# Side-chain swaps in an antibody Fv against a pyruvate dehydrogenase component

The starting design is an antibody Fv modelled against the dihydrolipoyllysine-residue acetyltransferase component of the pyruvate dehydrogenase complex from Actinomycetota.

Target sequence: MSVEVLFPSLSRTEPDAEGVVVTWFVGEGDFVTQNQLIAEVQVDKLDAEVLAPMAGTLRIVTNEGEVARQSSVVAYIDEARQVNL

Starting design: VH: EVQLVQSGAEVKKPGASVKVSCKASGYDFTRYMMHWVRQAPGQGLEWIGGITALVDYTKYRQKFQGRVTMTADTSTSTVYMELSSLRSEDTAVYYCARPPPSPDPSLKPGWLDVWGQGTLVTVSS VL: DVQVTQSPSSLSASVGDRVTITCRSSQSLKRLFVGNLLSWYLHKPGKAPQLLIYEASNRASGVPDRFSGSGSGTDFTLTISSLQPEDFATYYCMQSLRMPYTFGQGTKVEIK

In silico complex, binder last:
Amino acid sequence: MSVEVLFPSLSRTEPDAEGVVVTWFVGEGDFVTQNQLIAEVQVDKLDAEVLAPMAGTLRIVTNEGEVARQSSVVAYIDEARQVNL
Amino acid sequence: EVQLVQSGAEVKKPGASVKVSCKASGYDFTRYMMHWVRQAPGQGLEWIGGITALVDYTKYRQKFQGRVTMTADTSTSTVYMELSSLRSEDTAVYYCARPPPSPDPSLKPGWLDVWGQGTLVTVSS
Amino acid sequence: DVQVTQSPSSLSASVGDRVTITCRSSQSLKRLFVGNLLSWYLHKPGKAPQLLIYEASNRASGVPDRFSGSGSGTDFTLTISSLQPEDFATYYCMQSLRMPYTFGQGTKVEIK
């Protein structure tokens, strides 16, 4: 099961404004937990934190420094059982 | 046709600054990171950093942090790289390079398909 | 930082020889939706680097069929199936999984 990680909607007056993934704090293939801080993004002067919507394995779509639209998919989380339980 | 045309060779003294330009044509350069790579004599290729002009994003390799500044002028389609406090070790050919535009905005390529012709910067006393 | 290491540092070969160059990464370069973020470049003195192979195995436009790339994850190979006189150059692999982008140290191919 895959869940989308979305670029947050930061600008209500400019919903089509484009932003950037500033930093990924976790890497491709890392296990993340629900609400873990996984990225920082920016639209214009507005910063936001991206939290993992659920636990699982992270699959990055949008790299650091790449232009992305608000509400676009920047990553997927593959829900899988943790092998180290 | 996509082209990156760089400014001409520079000769500088230690402690000076240099500003190299890279004029882009044939694509919307502001949407994709413009990368800078250098090669010192007898050395390999070294990534310096990049700028994504549309979103005011810069990233520099740590060894250059504090000495390098990348800027863009969208009205002239030109990216600049300024390196300050020059040392003899900064003698190199400096290249700008870009990744190809991606038709799928979710799948951004990381390879560098178009390169400028290079700018020789010589730092000597 | 992600490191990539090339082997050999230099080699000499004759026209017509099959040449292989390896690149090893300190971590996997595979991304699910793009593939392996490893590219190969040819660099001759006085000229800009030229992209040969992207995503580990895809030949760039205009690159002759004698150039091929293979590998996945951490281990990658550039192969020149029949070396030509114009192929003497220095070859670099580059990882683009994560900034700072990093190049291998280069492999100088000399033609006897």

All structures and outcomes here are computed, not measured. Binder residues carry H: or L: for the heavy or light chain, and target residues have no prefix. Numbering is sequential along each chain and follows no antibody scheme.

The Fv lies across valine-rich strands and neighboring acidic loops. In CDR-H2, H:L54, H:V55 and H:Y57 cover a patch around V20, V22 and V67, while H:T52 and H:Y57 hydrogen-bond to the target backbone. H:R31 pairs with E18, and H:K108 lies along E66. In the light chain, L:R31, L:L32 and L:F33 meet the region around E28, R59, V61 and Y76, and L:M99 rests against E64.

## H:S106D and L:M99L

The first variant changes H:S106 in CDR-H3, which grazes V61 and V73, and L:M99 in CDR-L3, which contacts E64. It ranks higher than the start and becomes the current lead. The aspartate only brushes V61, and the leucine stays against E64. Since the swaps come together, neither can be given the credit.

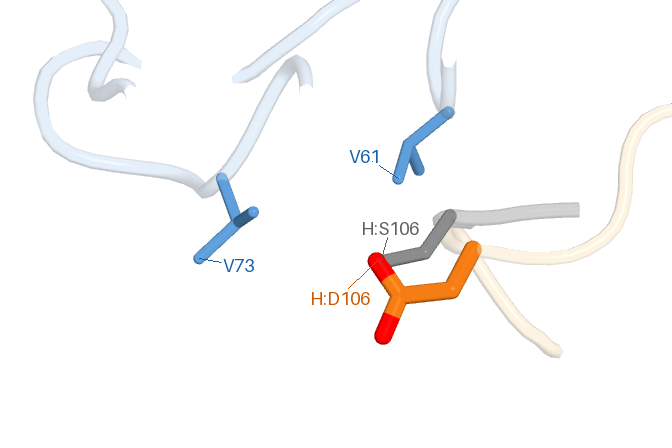
H:S106D near V61 and V73, with the old side chain gray, the new one orange and target residues blue. Each close-up shows one of several predicted models, with close polar atoms joined by dashes; some don't hold up in repeat predictions, and the text doesn't count them.

## L:L32I

L:L32 in CDR-L1 leans on R59. With isoleucine here, predicted affinity is essentially unchanged, and the current lead stands. Isoleucine touches both R59 and Y76, and L:F33 gains contact with V61, so added contacts do not necessarily raise a design's rank.

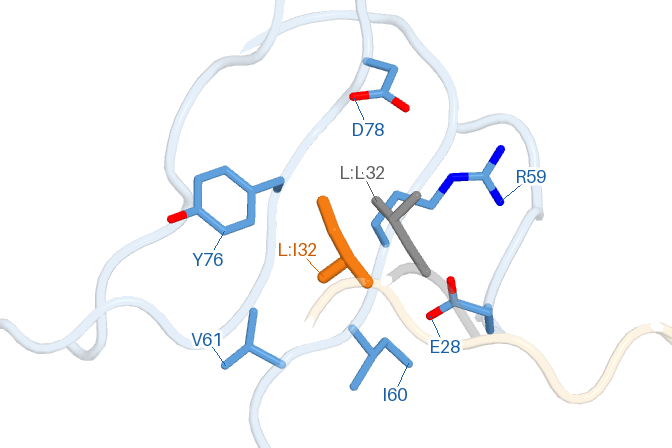
L:L32I among E28, R59, V61 and Y76.

## H:R31N

Asparagine replaces H:R31, the CDR-H1 residue that forms a salt bridge with E18. The modelled interface deteriorates. Short and neutral, the new side chain merely skims V67, and the lost charge pair is the likely cost.

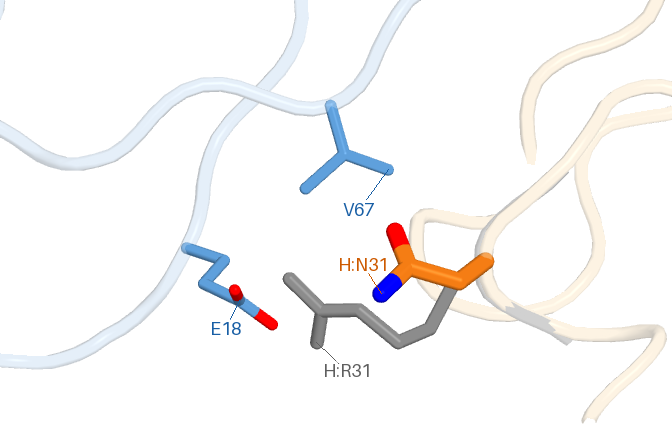
H:R31N with E18 and V67.

## H:M33Y

H:M33 in CDR-H1, in faint contact with G65, becomes tyrosine. This variant ranks far lower and cannot be placed reliably on the target. A rigid ring may not fit so near the target backbone, though there are no dependable contacts to confirm this.

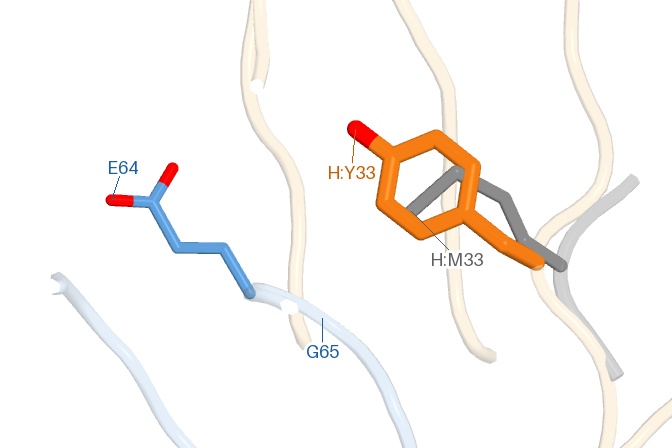
H:M33Y beside E64 and G65.

## H:Y57F and H:D106N

H:Y57 lies against V20, V22, E64 and G65 and hydrogen-bonds to the V22 backbone, while H:D106 grazes V61. Swapping them for phenylalanine and asparagine decreases predicted affinity. Phenylalanine keeps the ring contacts but loses the hydrogen bond, asparagine brushes V61 and V73, and L:L32 picks up Y76. The missing hydroxyl is a plausible cause, but removing the charge at H:106 could also matter.

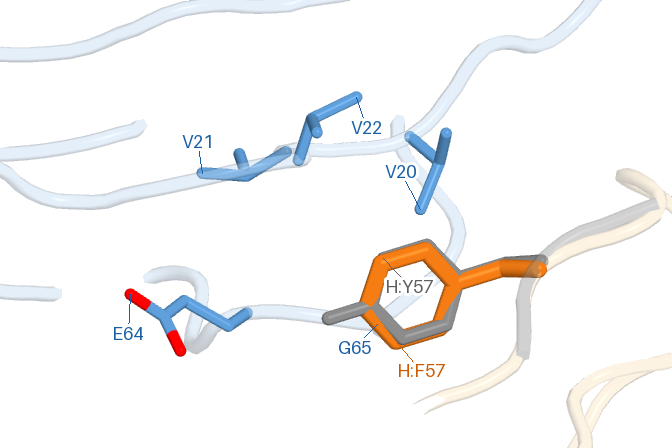
H:Y57F with V20, V22, E64 and G65.

## H:Y57E and L:L32E

Glutamate replaces both H:Y57, on the V20 and V22 patch, and L:L32, next to R59. Predicted affinity decreases sharply, and no trustworthy binding arrangement emerges. Extra negative charge probably suits this acidic surface poorly, especially with the ring gone, but the two effects cannot be separated.

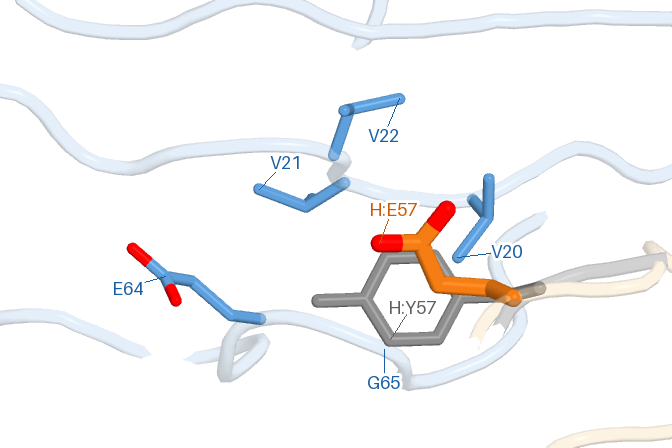
H:Y57E near V20, V22, E64 and G65.

## H:D106I

H:D106, at the fringe of V61, becomes isoleucine. The ranking holds about level, so the current lead keeps aspartate. Isoleucine makes the same glancing contact, which suggests that this peripheral position tolerates quite different chemistry.

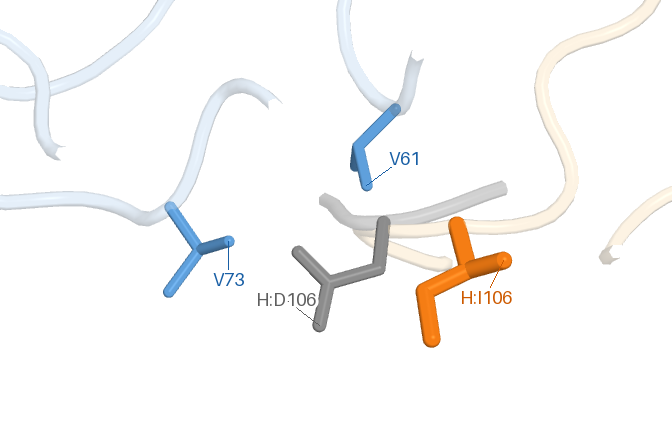
H:D106I beside V61 and V73.

## L:L32H

Histidine takes the place of L:L32 against R59. The modelled interface improves, making this the current lead. Histidine retains that contact and adds a backbone hydrogen bond with E28, while L:F33 gains contacts with R59 and V61. The benefit may come from better seating of the loop as a whole.

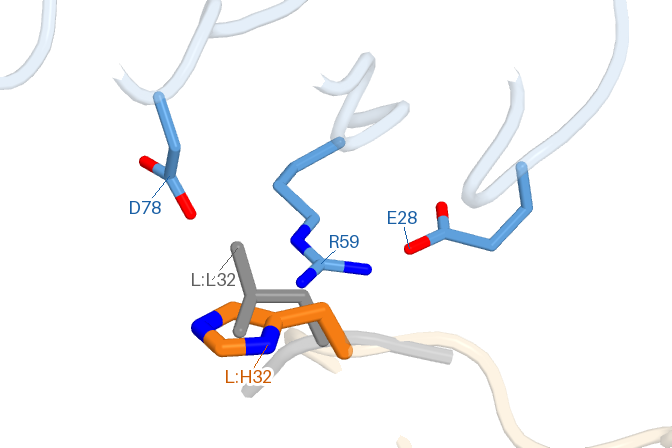
L:L32H with E28, R59 and D78.

## H:Y57A

Alanine removes the H:Y57 side chain, which covers V20, V22 and G65 and bonds to the V22 backbone. The variant ranks lower. Alanine reaches only V20, H:V55 moves from G19 and V67 to Q42, and a salt bridge that H:D106 makes with R69 in the current lead disappears. The tyrosine seems to help position its neighbors as well as contact the target.

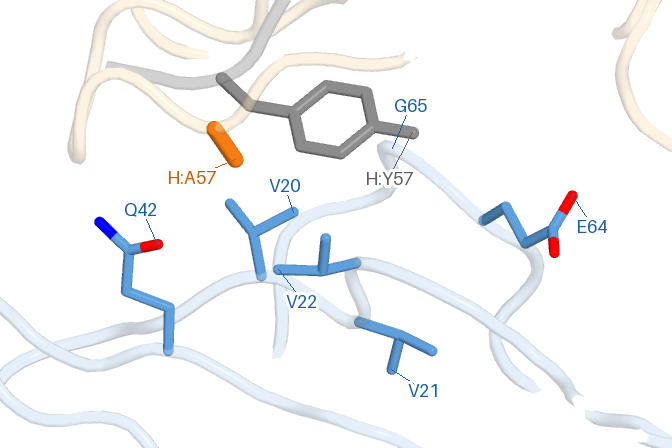
H:Y57A among V20, V22, Q42 and G65.

## L:L99K

L:L99, resting on E64, becomes lysine. The result is a large decrease in predicted affinity. Lysine hydrogen-bonds to the E64 backbone instead of pairing with its carboxylate, and the current lead's salt bridge between L:R98 and E64 is lost. A second positive charge may disturb the existing pair.

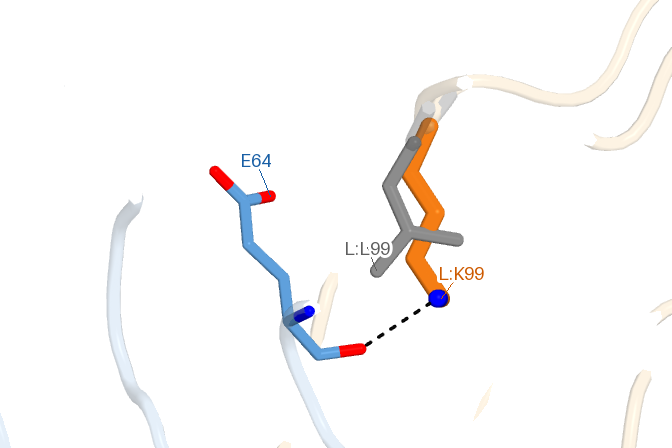
L:L99K next to E64.

## H:G110P

Proline replaces H:G110, a CDR-H3 residue with no consistent target contact. Predicted affinity increases, and the swap joins the current lead. Proline only grazes N63, but H:M33 settles onto G65, and L:R31 gains a salt bridge with E28 and packing against I60. H:K108 gives up its hydrogen bond to the V67 backbone. Proline restricts backbone motion, so it may favor a loop shape that helps both chains fit.

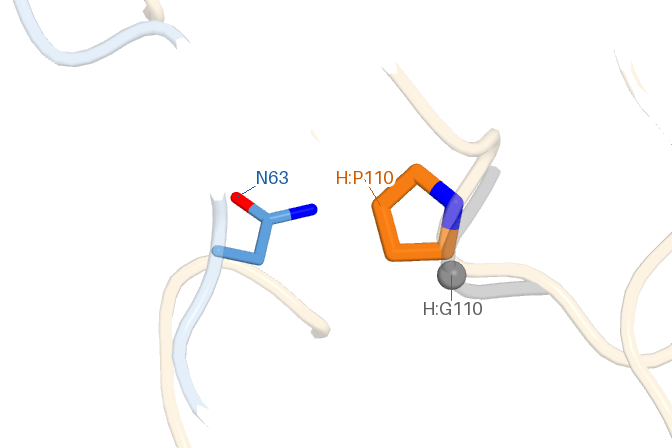
H:G110P near N63.

## H:Y57H

Histidine substitutes for H:Y57, which spans V20, V22 and G65 and bonds to the V22 backbone. The modelled interface deteriorates severely. The smaller ring touches the same residues but lacks the hydrogen bond, and H:M33 loses its packing against G65. Histidine probably lacks the reach of tyrosine and is too polar for these valines.

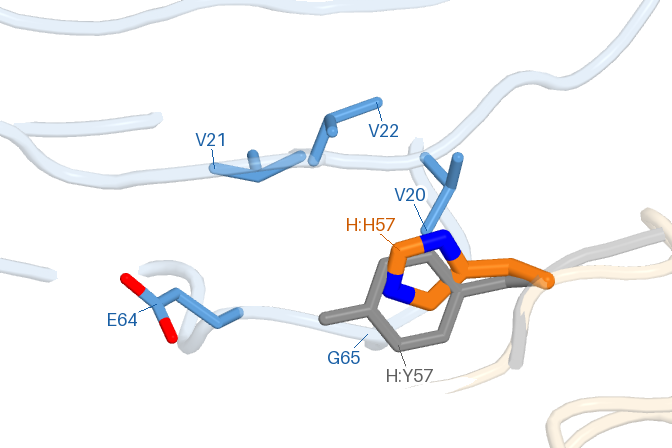
H:Y57H with V20, V22 and G65.

## L:L99R

Arginine goes in where L:L99 meets E64. The variant falls far below the current lead, and its position on the target is uncertain. Together with lysine, this suggests that a long, positive side chain fits poorly here despite the nearby acid.

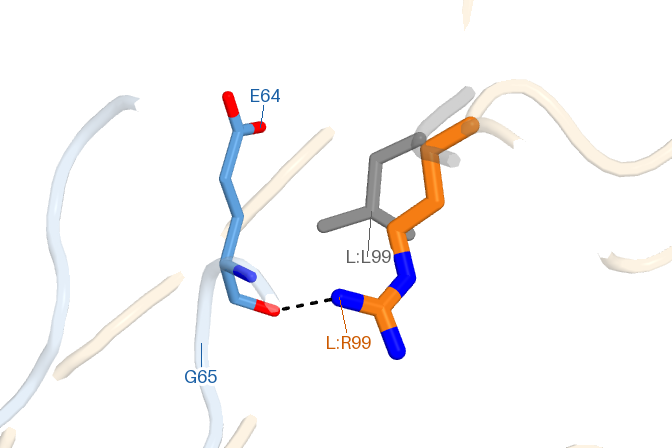
L:L99R beside E64 and G65.

## H:T52R and L:F33R

H:T52 hydrogen-bonds to the G65 backbone, and L:F33 nestles against R59, V61 and Y76. With arginine at both, predicted affinity decreases greatly, and the complex has no reliable model. Crowding near G65 or repulsion from R59 could be responsible, but neither swap is tested alone.

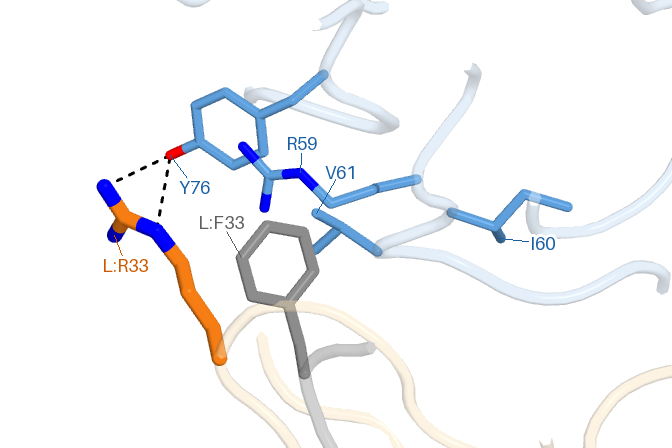
L:F33R among R59, I60, V61 and Y76.

## H:T52N

H:T52, bonded to the G65 backbone, now becomes asparagine. This variant ranks much lower. A hydrogen bond to G65 survives, but H:L54 picks up E18 and G19, and H:V55 trades G19 and V67 for Q42. Threonine's compact, branched shape may be what keeps CDR-H2 aligned on the hydrophobic patch.

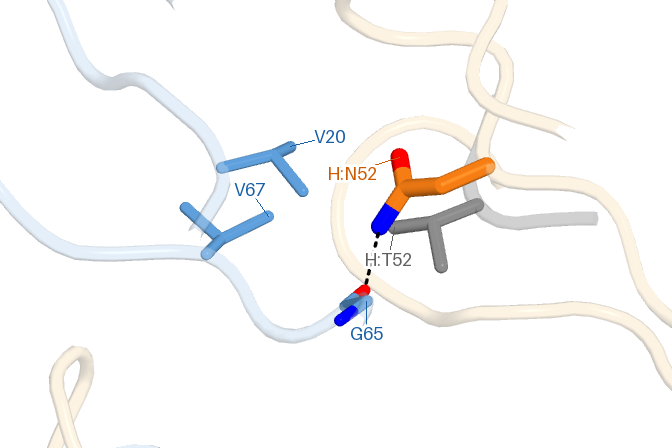
H:T52N with V20, G65 and V67.

## L:L99N

Asparagine replaces L:L99 against E64. Predicted affinity decreases. The amide hydrogen-bonds to E64, but this apparently does not repay the loss of leucine's nonpolar packing, perhaps because polar groups must shed water to meet.

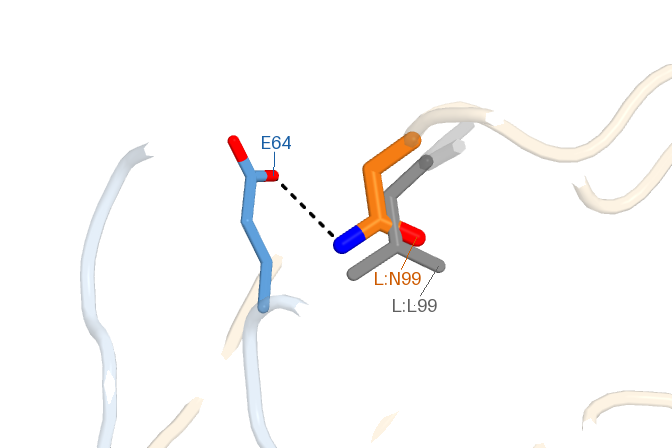
L:L99N next to E64.

## H:Y57N

H:Y57, with its ring on V20, V22 and G65 and its bond to the V22 backbone, becomes asparagine. The modelled interface deteriorates greatly. Asparagine contacts only V20, and although H:K59 now bonds to the V22 backbone, L:R98 loses its links to the W24 backbone and E64. A small polar residue likely leaves the patch poorly covered, with effects that reach the light chain.

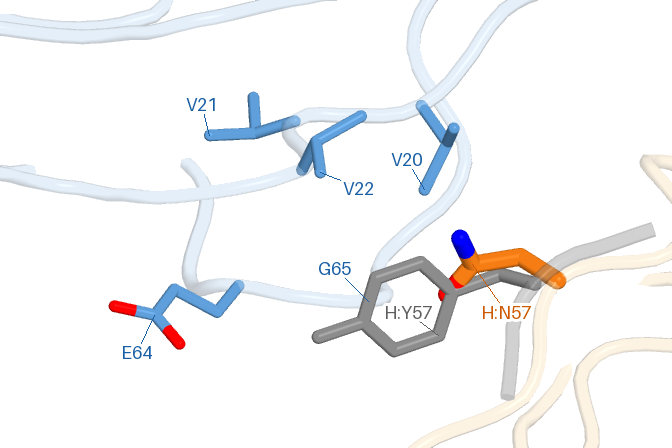
H:Y57N near V20, V22, E64 and G65.

## The final design: H:S106D, H:G110P, L:L32H and L:M99L

The best design of the series carries these four swaps. It ranks far higher than the start, and its interface is predicted with confidence.

Final design: VH: EVQLVQSGAEVKKPGASVKVSCKASGYDFTRYMMHWVRQAPGQGLEWIGGITALVDYTKYRQKFQGRVTMTADTSTSTVYMELSSLRSEDTAVYYCARPPPSPDPDLKPPWLDVWGQGTLVTVSS VL: DVQVTQSPSSLSASVGDRVTITCRSSQSLKRHFVGNLLSWYLHKPGKAPQLLIYEASNRASGVPDRFSGSGSGTDFTLTISSLQPEDFATYYCMQSLRLPYTFGQGTKVEIK

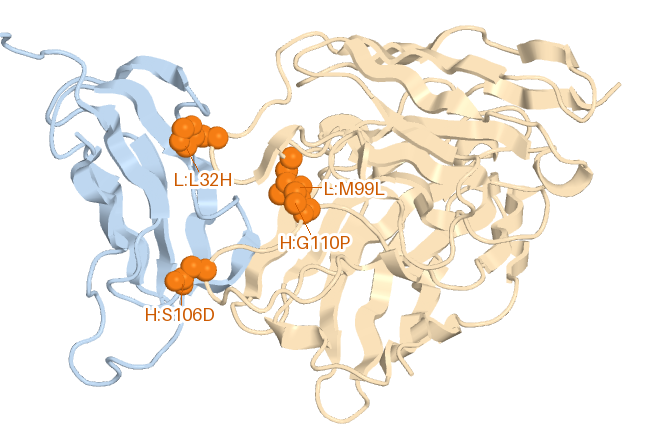
The final complex, with the target pale blue, the binder pale orange and side chains that differ from the start as orange spheres.

## What this target wants from a binder

The predictions favor nonpolar cover over the valine-rich strands, secured by hydrogen bonds to the target backbone. H:Y57 supplies both, and every variant that replaces it ranks lower. H:L54 and H:V55 extend the cover, while compact threonine is preferred at H:52 and methionine over tyrosine at H:33.

Around this patch, the favored design pairs H:R31 with E18, L:R31 with E28 and L:R98 with E64, though only the first is tested by a swap. Histidine at L:32 and the aromatic L:F33 occupy the surface around R59, and leucine at L:99 outranks lysine, arginine and asparagine. Proline is favored at H:110, probably for loop shape, whereas H:106 appears tolerant.

The predictions argue against shrinking H:Y57, adding bulk near G65, removing the charge opposite E18, or trading nonpolar contacts for charged or polar ones, even when an apparent partner lies close by.